Side-chain substitutions in a minibinder against an Alteromonas phosphodiesterase domain protein

The site posed a problem of mixed chemistry: a binder had to cover aromatic and aliphatic side chains while accommodating the histidines, hydroxyl groups and positive charges among them. This surface belonged to a tRNA ligase phosphodiesterase domain-containing protein from Alteromonas.

Target sequence, possibly one domain of the protein: MAYSCYLVKPEQIKRIASPVHCNHFMHHITVDFGIPNNSPLPSNPNNVQVIGVASDDKAQALVVSVDGKKERSNGQVFHITVSTADNVKPVYSNRLLESGYTPINPINIDVEPSFVNW

Starting 67-residue minibinder: NSMTEAEQQAAFEIMMVQVNLEVMDEHLEDLQRRGASREEIRELEREIREKEEMLRRMVEAFERSRQ

Folding the sequences together gives this model.
């Protein structure tokens, strides 16, 4: 079983959003999970942009588009978790984003494709 | 003042385990939402706990190496 993601450098993300909660992340965008170990590495995208922001009392996340697509293969939006409150796992960002997000003028970011097995 | 190449590599490996755990949590959430079997869910939960323990040991070892 494997995962694919895009790695990001926290320095880029901090320039877009200052963490508001105590646990900091800002290191990846999940692409696919539950895929075969022999799956290909994701191709280098041409354009990855932060297009929205969301926050509540539990988590803070940025919405991204990858080559103009907002949704990953499972129908959820691509995102970067910025920060979470105590005892909140970053997966909560999916719940946060179900309530929507605030659009922003798109900001380009650099990413690196990655592949991990478990 | 600055980290050695070995220390940079260890920090990167810790970050990759952190990423792995976050994606495993997303996978677990997806299995639960799709009504996957209790056995599938419990197996992934066990794998998550094992990976969490591995991360804890990696962080402790890294912190000791920097003293």
């Amino acid at each position: 079983m494997a995962y694919s993601c895009y790695l990001v450098k926290p320095e880029q993300i901090k320039r877009i959003a200052s963490p508001v909660h105590c646990n900091h992340f800002m290191h990846h965008i999940t692409v696919d999970f539950g895929i075969p170990n022999n799956s290909p590495l994701p191709s280098n995208p041409n354009n990855v942009q932060v297009i929205g922001v969301a926050s509540d009392d539990k988590a803070q996340a940025l919405v991204v588009s990858v080559d103009g697509k907002k949704e990953r293969s499972n129908g959820q939006v691509f995102h970067i978790t910025v920060s979470t409150a105590d005892n909140v796992k970053p997966v909560y960002s999916n719940r946060l984003l179900e309530s929507g997000y605030t659009p922003i003028n798109p900001i380009n970011i650099d990413v690196e494709p990655s592949f991990v097995n478990w | 003042n600055s980290m050695t190449e070995a220390e940079q590599q260890a920090a990167f490996e810790i970050m990759m385990v952190q990423v792995n755990l976050e994606v495993m949590d997303e996978h677990l959430e997806d299995l639960q939402r799709r009504g996957a079997s209790r056995e599938e869910i419990r197996e992934l939960e066990r794998e998550i706990r094992e990976k969490e323990e591995m991360l804890r040991r990696m962080v402790e070892a890294f912190e000791r190496s920097r003293q």

All structures and effects came from computational prediction, and none was confirmed by experiment. Each design was made from the best one so far, the incumbent, and compared with it. Residues belong to the binder unless assigned to the target.

Design 1. V23P, in helix 1, was predicted to bind worse than the start. Valine had rested against target Y3, T30 and F33, whereas proline reached only target Y3, and nearby E26 lost its hydrogen bond to target T30. Proline lacks the backbone NH that a helix uses, so local distortion may have added to the lost packing.

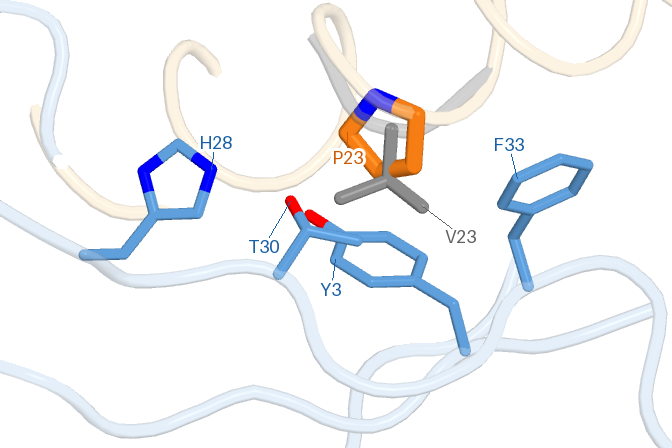
V23P with target Y3, H28, T30 and F33, showing the old side chain in gray, the new one in orange and target residues in blue. Only one of the repeated predictions is pictured each time, with dashes for its possible hydrogen bonds; only those that persist from model to model count as bonds in the text.

Design 2. M16I, in helix 1, left predicted affinity about the same. Methionine had lain against target L7, while the shorter, branched isoleucine only grazed target Y3 and L7. New hydrogen bonds elsewhere, from N20 to target Y3 and from E22 to target H28, may have offset the looser fit. Methionine was retained.

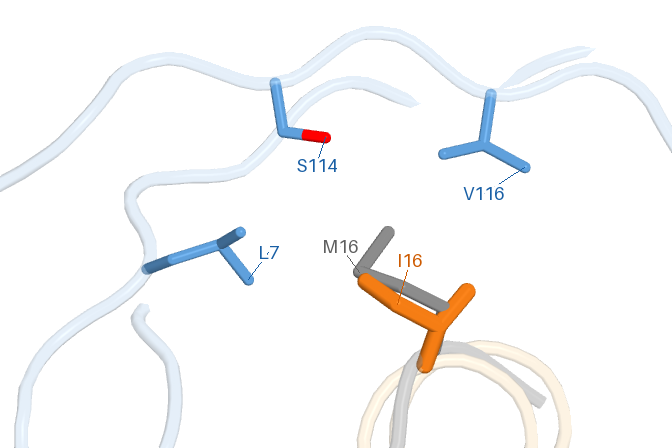
M16I beside target L7, S114 and V116.

Design 3. N20S, V23A and R33D in helix 1, with E52I in helix 2, were expected to reduce affinity. Serine lost the close fit of N20 against target Y3 and V116, and alanine fell short of target T30 and F33. R33D removed a positive charge near target R95, but E52I gave up a salt bridge to target K89. The losses probably outweighed any relief of repulsion, and the set was dropped.

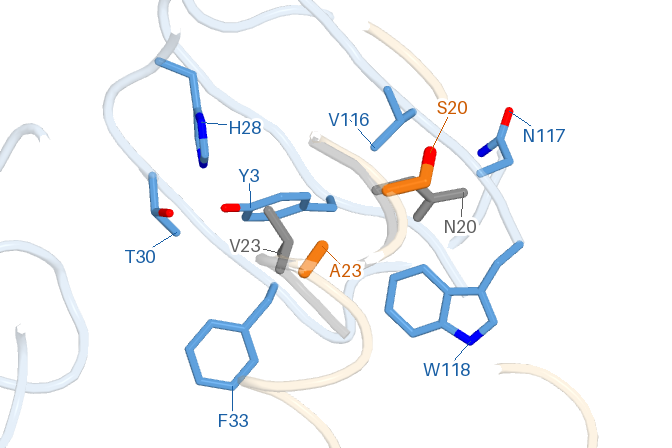
V23A and N20S near target Y3, T30, F33 and V116.

Design 4. With D25E, E26R and R33M in helix 1 and E47R in helix 2, predicted affinity fell sharply. The binder could not be placed reliably, so only the old contacts were informative. E26 had paired with target R72 and hydrogen-bonded to target T30 and N94. Arginine there would bring like charges together, a plausible cause that this combination did not isolate.

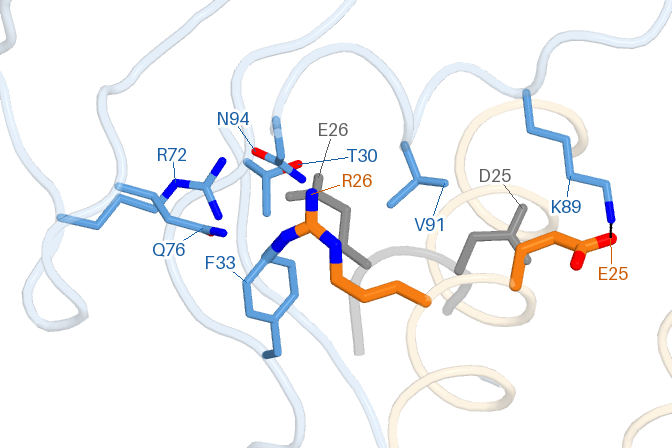
E26R and D25E with target T30, R72, K89 and N94.

Design 5. E29Y, in helix 1, was predicted to bind better and became the incumbent. Glutamate had touched target V91 and formed a salt bridge with target R95. Tyrosine lay across target V91 and N94 and hydrogen-bonded to target E98, so its ring may have covered this helical patch more fully. Distant contacts also shifted, with E13, M16 and V17 meeting target W118, and the gain need not have been purely local.

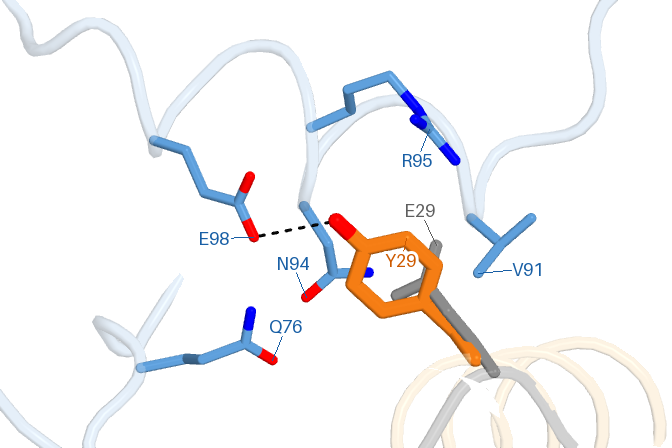
E29Y beside target V91, N94, R95 and E98.

Design 6. H27I, in helix 1, made no clear difference to predicted affinity and was not kept. The binder's histidine had hydrogen-bonded to target Y3 and touched target F33. Isoleucine instead sat against target F33 and W118, suggesting that nonpolar contact with these rings could stand in for the polar bond.

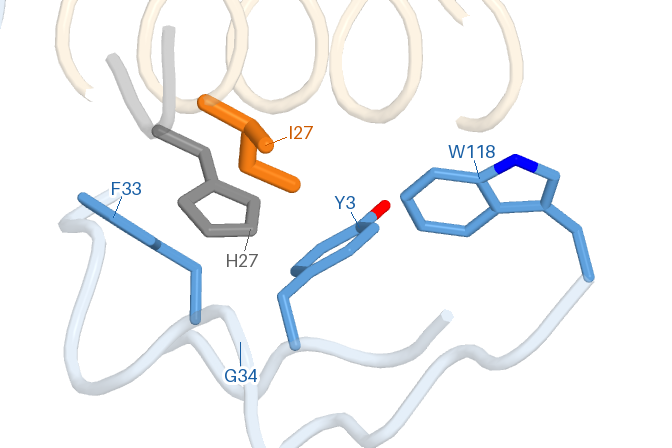
Binder H27I with target Y3, F33, G34 and W118.

Design 7. K51I, in helix 2, was predicted to bind about as well as the incumbent. Lysine had donated a hydrogen bond to the backbone of target W118, and isoleucine made no lasting contact. That bond, at the end of the target chain, apparently contributed little, or was balanced by a new contact between E26 and target F33. Lysine stayed.

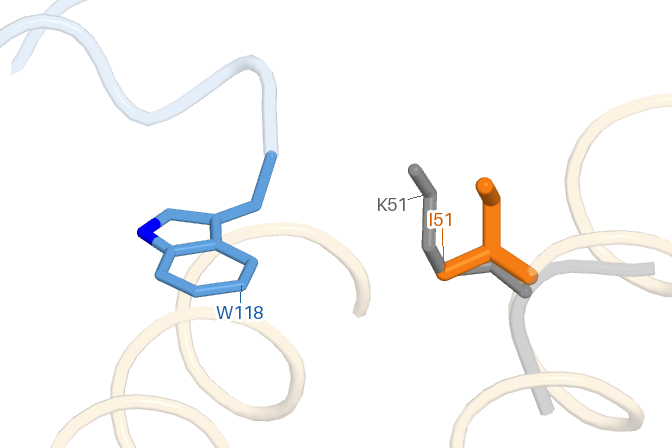
K51I near target W118.

Design 8. E22N and M24W in helix 1, with K51L and M54Y in helix 2, were expected to give a weaker binder. W24, L51 and Y54 all met target W118, but N22 lacked the glutamate's hydrogen bond to target H27 and its contact with target F25. N20 also lost its bond to the backbone of target V116. Added nonpolar bulk seemingly did not repay these losses, and the incumbent stood.

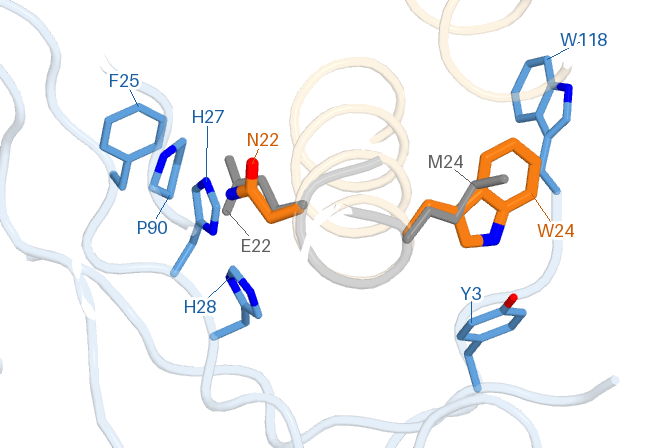
E22N and M24W with target Y3, F25, H27, H28 and W118.

Design 9. M15E, N20V, D25L and E26D, all in helix 1, made the design far less likely to bind, by the model. E15 only brushed target H27, and V20 could not reproduce the asparagine's hydrogen bonds to the backbone of target V116 and W118. However, L25 still touched target V91, and the shorter D26 retained its links to target T30, R72 and N94. The contacts did not fully explain so large a loss.

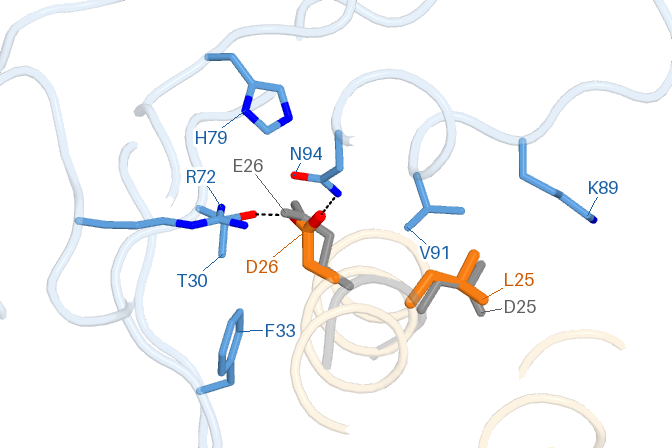
E26D and D25L among target T30, R72, K89, V91 and N94.

Design 10. N20T, in helix 1, was expected to enhance affinity and was carried forward alongside Y29. Asparagine had bonded to the backbone of target V116 and W118. Threonine instead hydrogen-bonded to target Y3 through both side chain and backbone, and nestled against target Y3 and W118. Its hydroxyl and methyl groups probably suited an aromatic patch that also offered a polar partner. V19 gained contact with target Y3, and M24 with target W118.

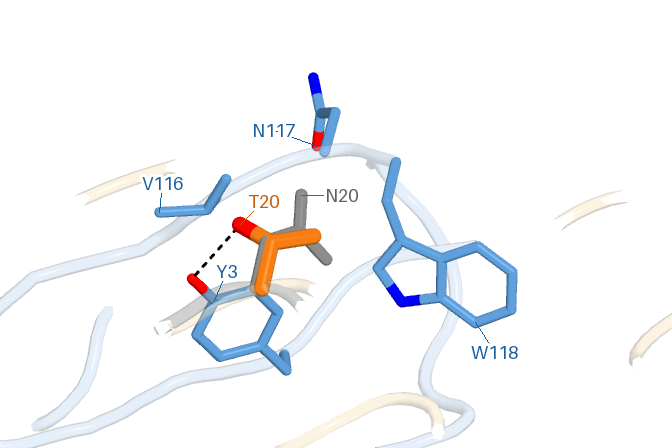
N20T beside target Y3, V116, N117 and W118.

Design 11. Y29E restored the starting residue in helix 1, and predicted affinity held about level. Glutamate kept contact with target V91 but lost those with target N94 and E98, while E26 gained one with target F33. The earlier advantage of tyrosine thus seemed to depend on context, fading once T20 was present. The incumbent kept Y29.

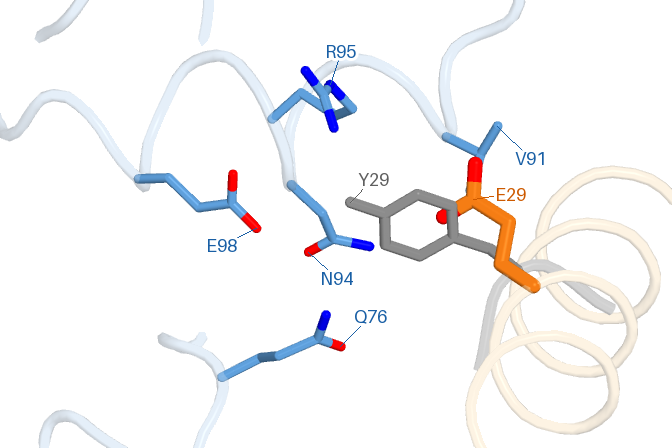
Y29E with target V91, N94, R95 and E98.

Design 12. V19L, V23L and E26Q in helix 1, with L44F in helix 2, were predicted to bind far worse. Neutral glutamine hydrogen-bonded to target Q76 and N94, but lost the salt bridge to target R72 and the bond to target T30. Both leucines reached target V116, T20 lost its bonds to target Y3, and F44 touched target W118 as leucine had. The missing charge, crowding by the leucines or both could have been responsible.

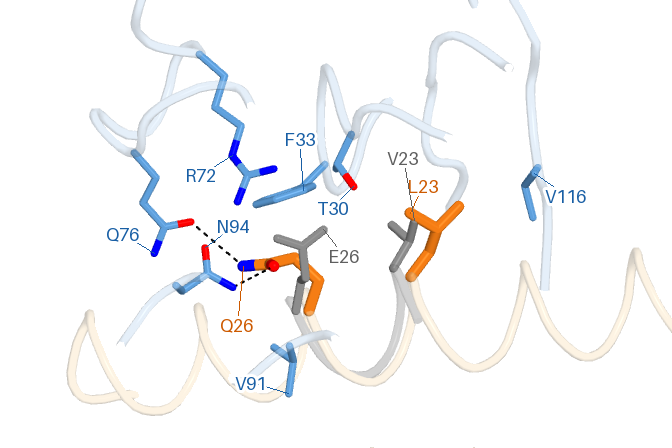
E26Q and V23L near target T30, R72, Q76, N94 and V116.

Design 13. V19I, D25P, E26F and R33I, all in helix 1, were expected to reduce affinity greatly. No reliable bound arrangement emerged. The set removed the acids that had paired with target K89 and R72, put proline inside the helix and offered a phenyl ring to polar partners. Any of these could have disrupted the interface.

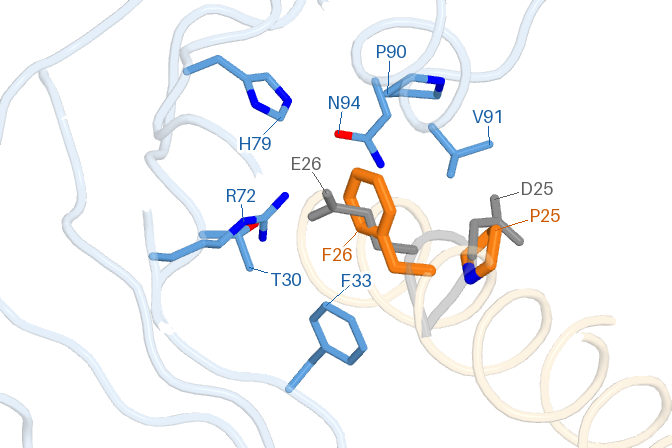
E26F and D25P with target T30, F33, R72, V91 and N94.

Design 14. Q18E, in helix 1, left predicted affinity essentially unchanged and was not adopted. Neither the amide nor the acid held a persistent contact with the target, consistent with a side chain facing solvent in this design.

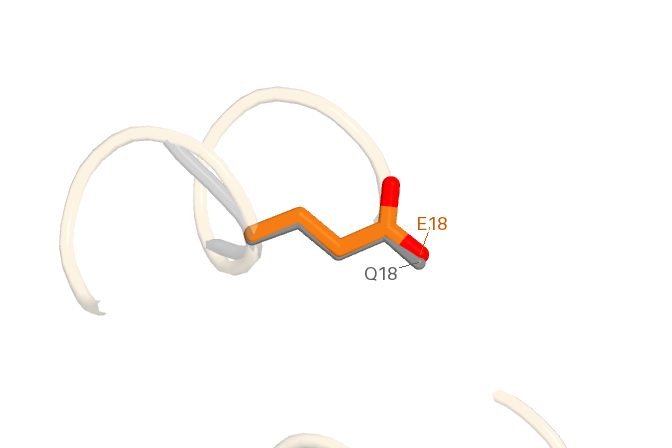
Q18E, with no target residue close enough to be drawn.

Design 15. With S2P in the N-terminal loop and Q18E, E22D and Y29E in helix 1, predicted affinity rose, and all were carried forward. P2 stayed clear of the target. The shorter D22 gave up the bond to target H27 and instead bonded to target H28 and the backbone of target V91. E18 took over the bond to target H27, and E29 paired with target R95. Since Q18E and Y29E had each been neutral alone, E22D or its cooperation with E18 was a plausible source of the gain, though neither it nor S2P was tested separately.

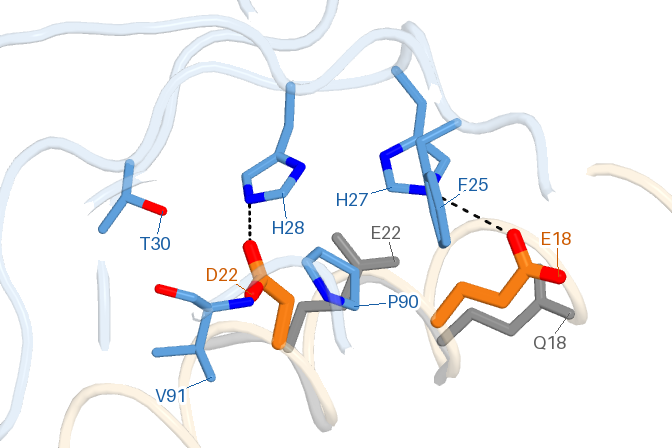
E22D and Q18E beside target H27, H28, P90 and V91.

Design 16. V19H, in helix 1, was expected to give a much weaker binder. Valine had fitted among target Y3, H27 and H28. Histidine gained a hydrogen bond to target H27 but lost contact with target Y3, while M15 and M16 separated from target L7, and L44 from target W118. The larger, polar ring probably kept the helix from seating properly, at a cost well above the value of the new bond.

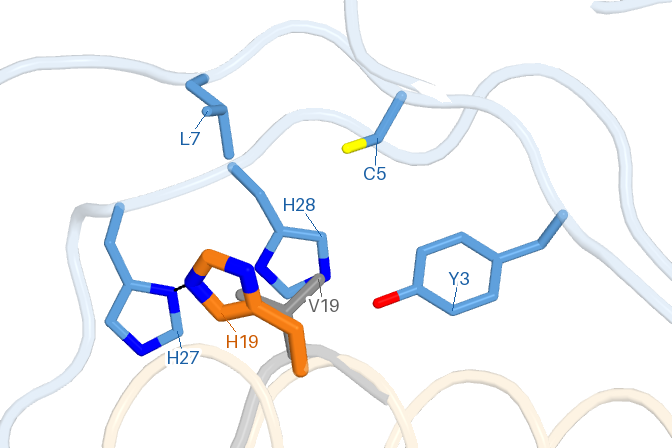
V19H among target Y3, C5, L7, H27 and H28.

Design 17. F12L, M16Y, T20V and H27V, all in helix 1, were predicted to bind worse. L12 and Y16 no longer held target L7, and V27 touched target Y3 in place of target F33 and W118. V20 resembled threonine in shape but lacked its hydroxyl, and the hydrogen bonds to target Y3 disappeared. Both polar and nonpolar losses may have contributed.

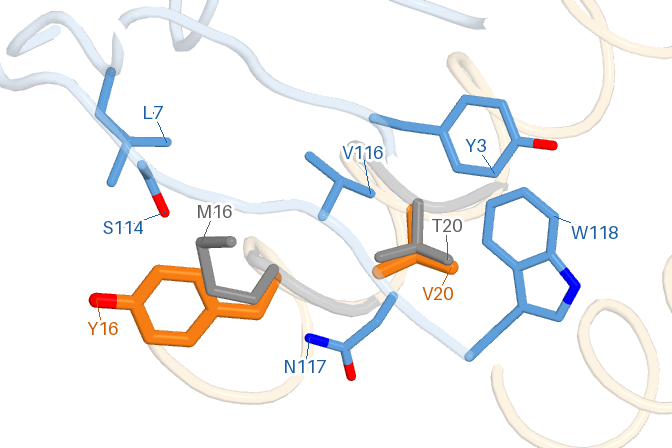
T20V and M16Y with target Y3, L7, V116 and W118.

Design 18. T20I, D22E, D25V and E26N, all in helix 1, left the design much less likely to bind, by the model. Its position on the target was too uncertain for contacts to be read. The set removed the hydroxyl directed at target Y3, lengthened the acid beside target H28 and neutralized the partners of target K89 and R72, which probably dismantled much of the polar network.

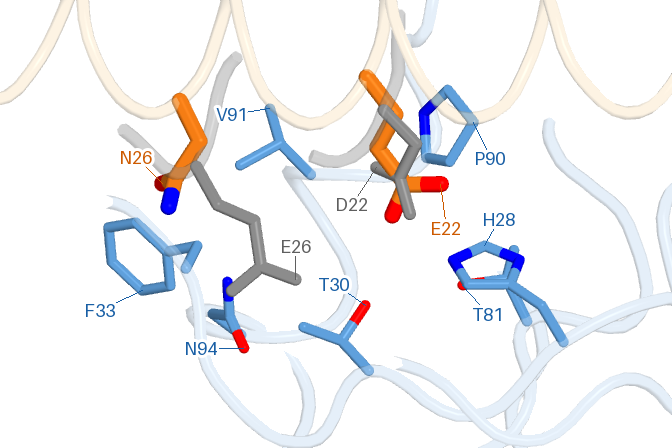
E26N and D22E near target H28, T30, P90, V91 and N94.

Design 15 was the best overall and was predicted to bind far better than the start. It carried S2P, Q18E, N20T and E22D, with position 29 back at glutamate.

Final sequence: NPMTEAEQQAAFEIMMVEVTLDVMDEHLEDLQRRGASREEIRELEREIREKEEMLRRMVEAFERSRQ

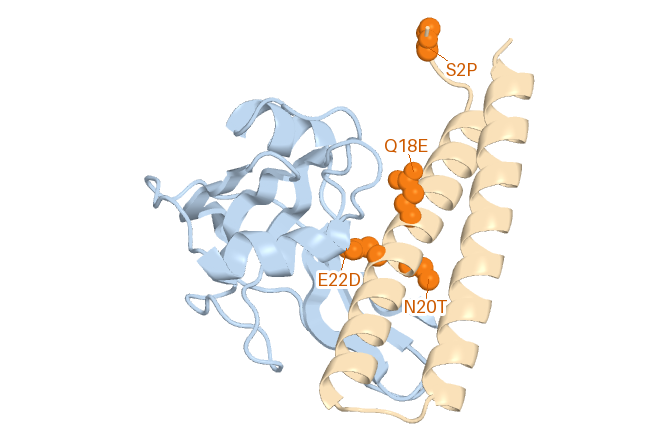
The final complex, with the target in pale blue, the binder in pale orange and side chains that differ from the start as orange spheres.

The predictions favored an interface carried by helix 1, centered on positions 19, 20, 22, 23 and 26. Compact nonpolar valines suited positions 19 and 23, against the rings of target Y3, H27, H28 and F33. Threonine at 20 combined packing with hydrogen bonding to target Y3 and raised predicted affinity on its own. Aspartate at 22 and glutamate at 18 addressed the target histidines, although their benefit appeared only within a combined design. Glutamate at 26 joined target T30, R72 and N94. Every design that replaced it, even with aspartate, was predicted to bind far worse, but each carried other substitutions too.

Around this center, the favored design kept nonpolar F12, M15 and M16 over target L7, and acidic D25 and E52 near target K89. Positions 16, 27 and 51 each tolerated isoleucine, and position 29 accepted tyrosine or glutamate once T20 was present. The predictions argued against proline at 23 and histidine at 19 and, less directly, against shrinking V23, altering E26 or trading polar contacts for bulk around target W118.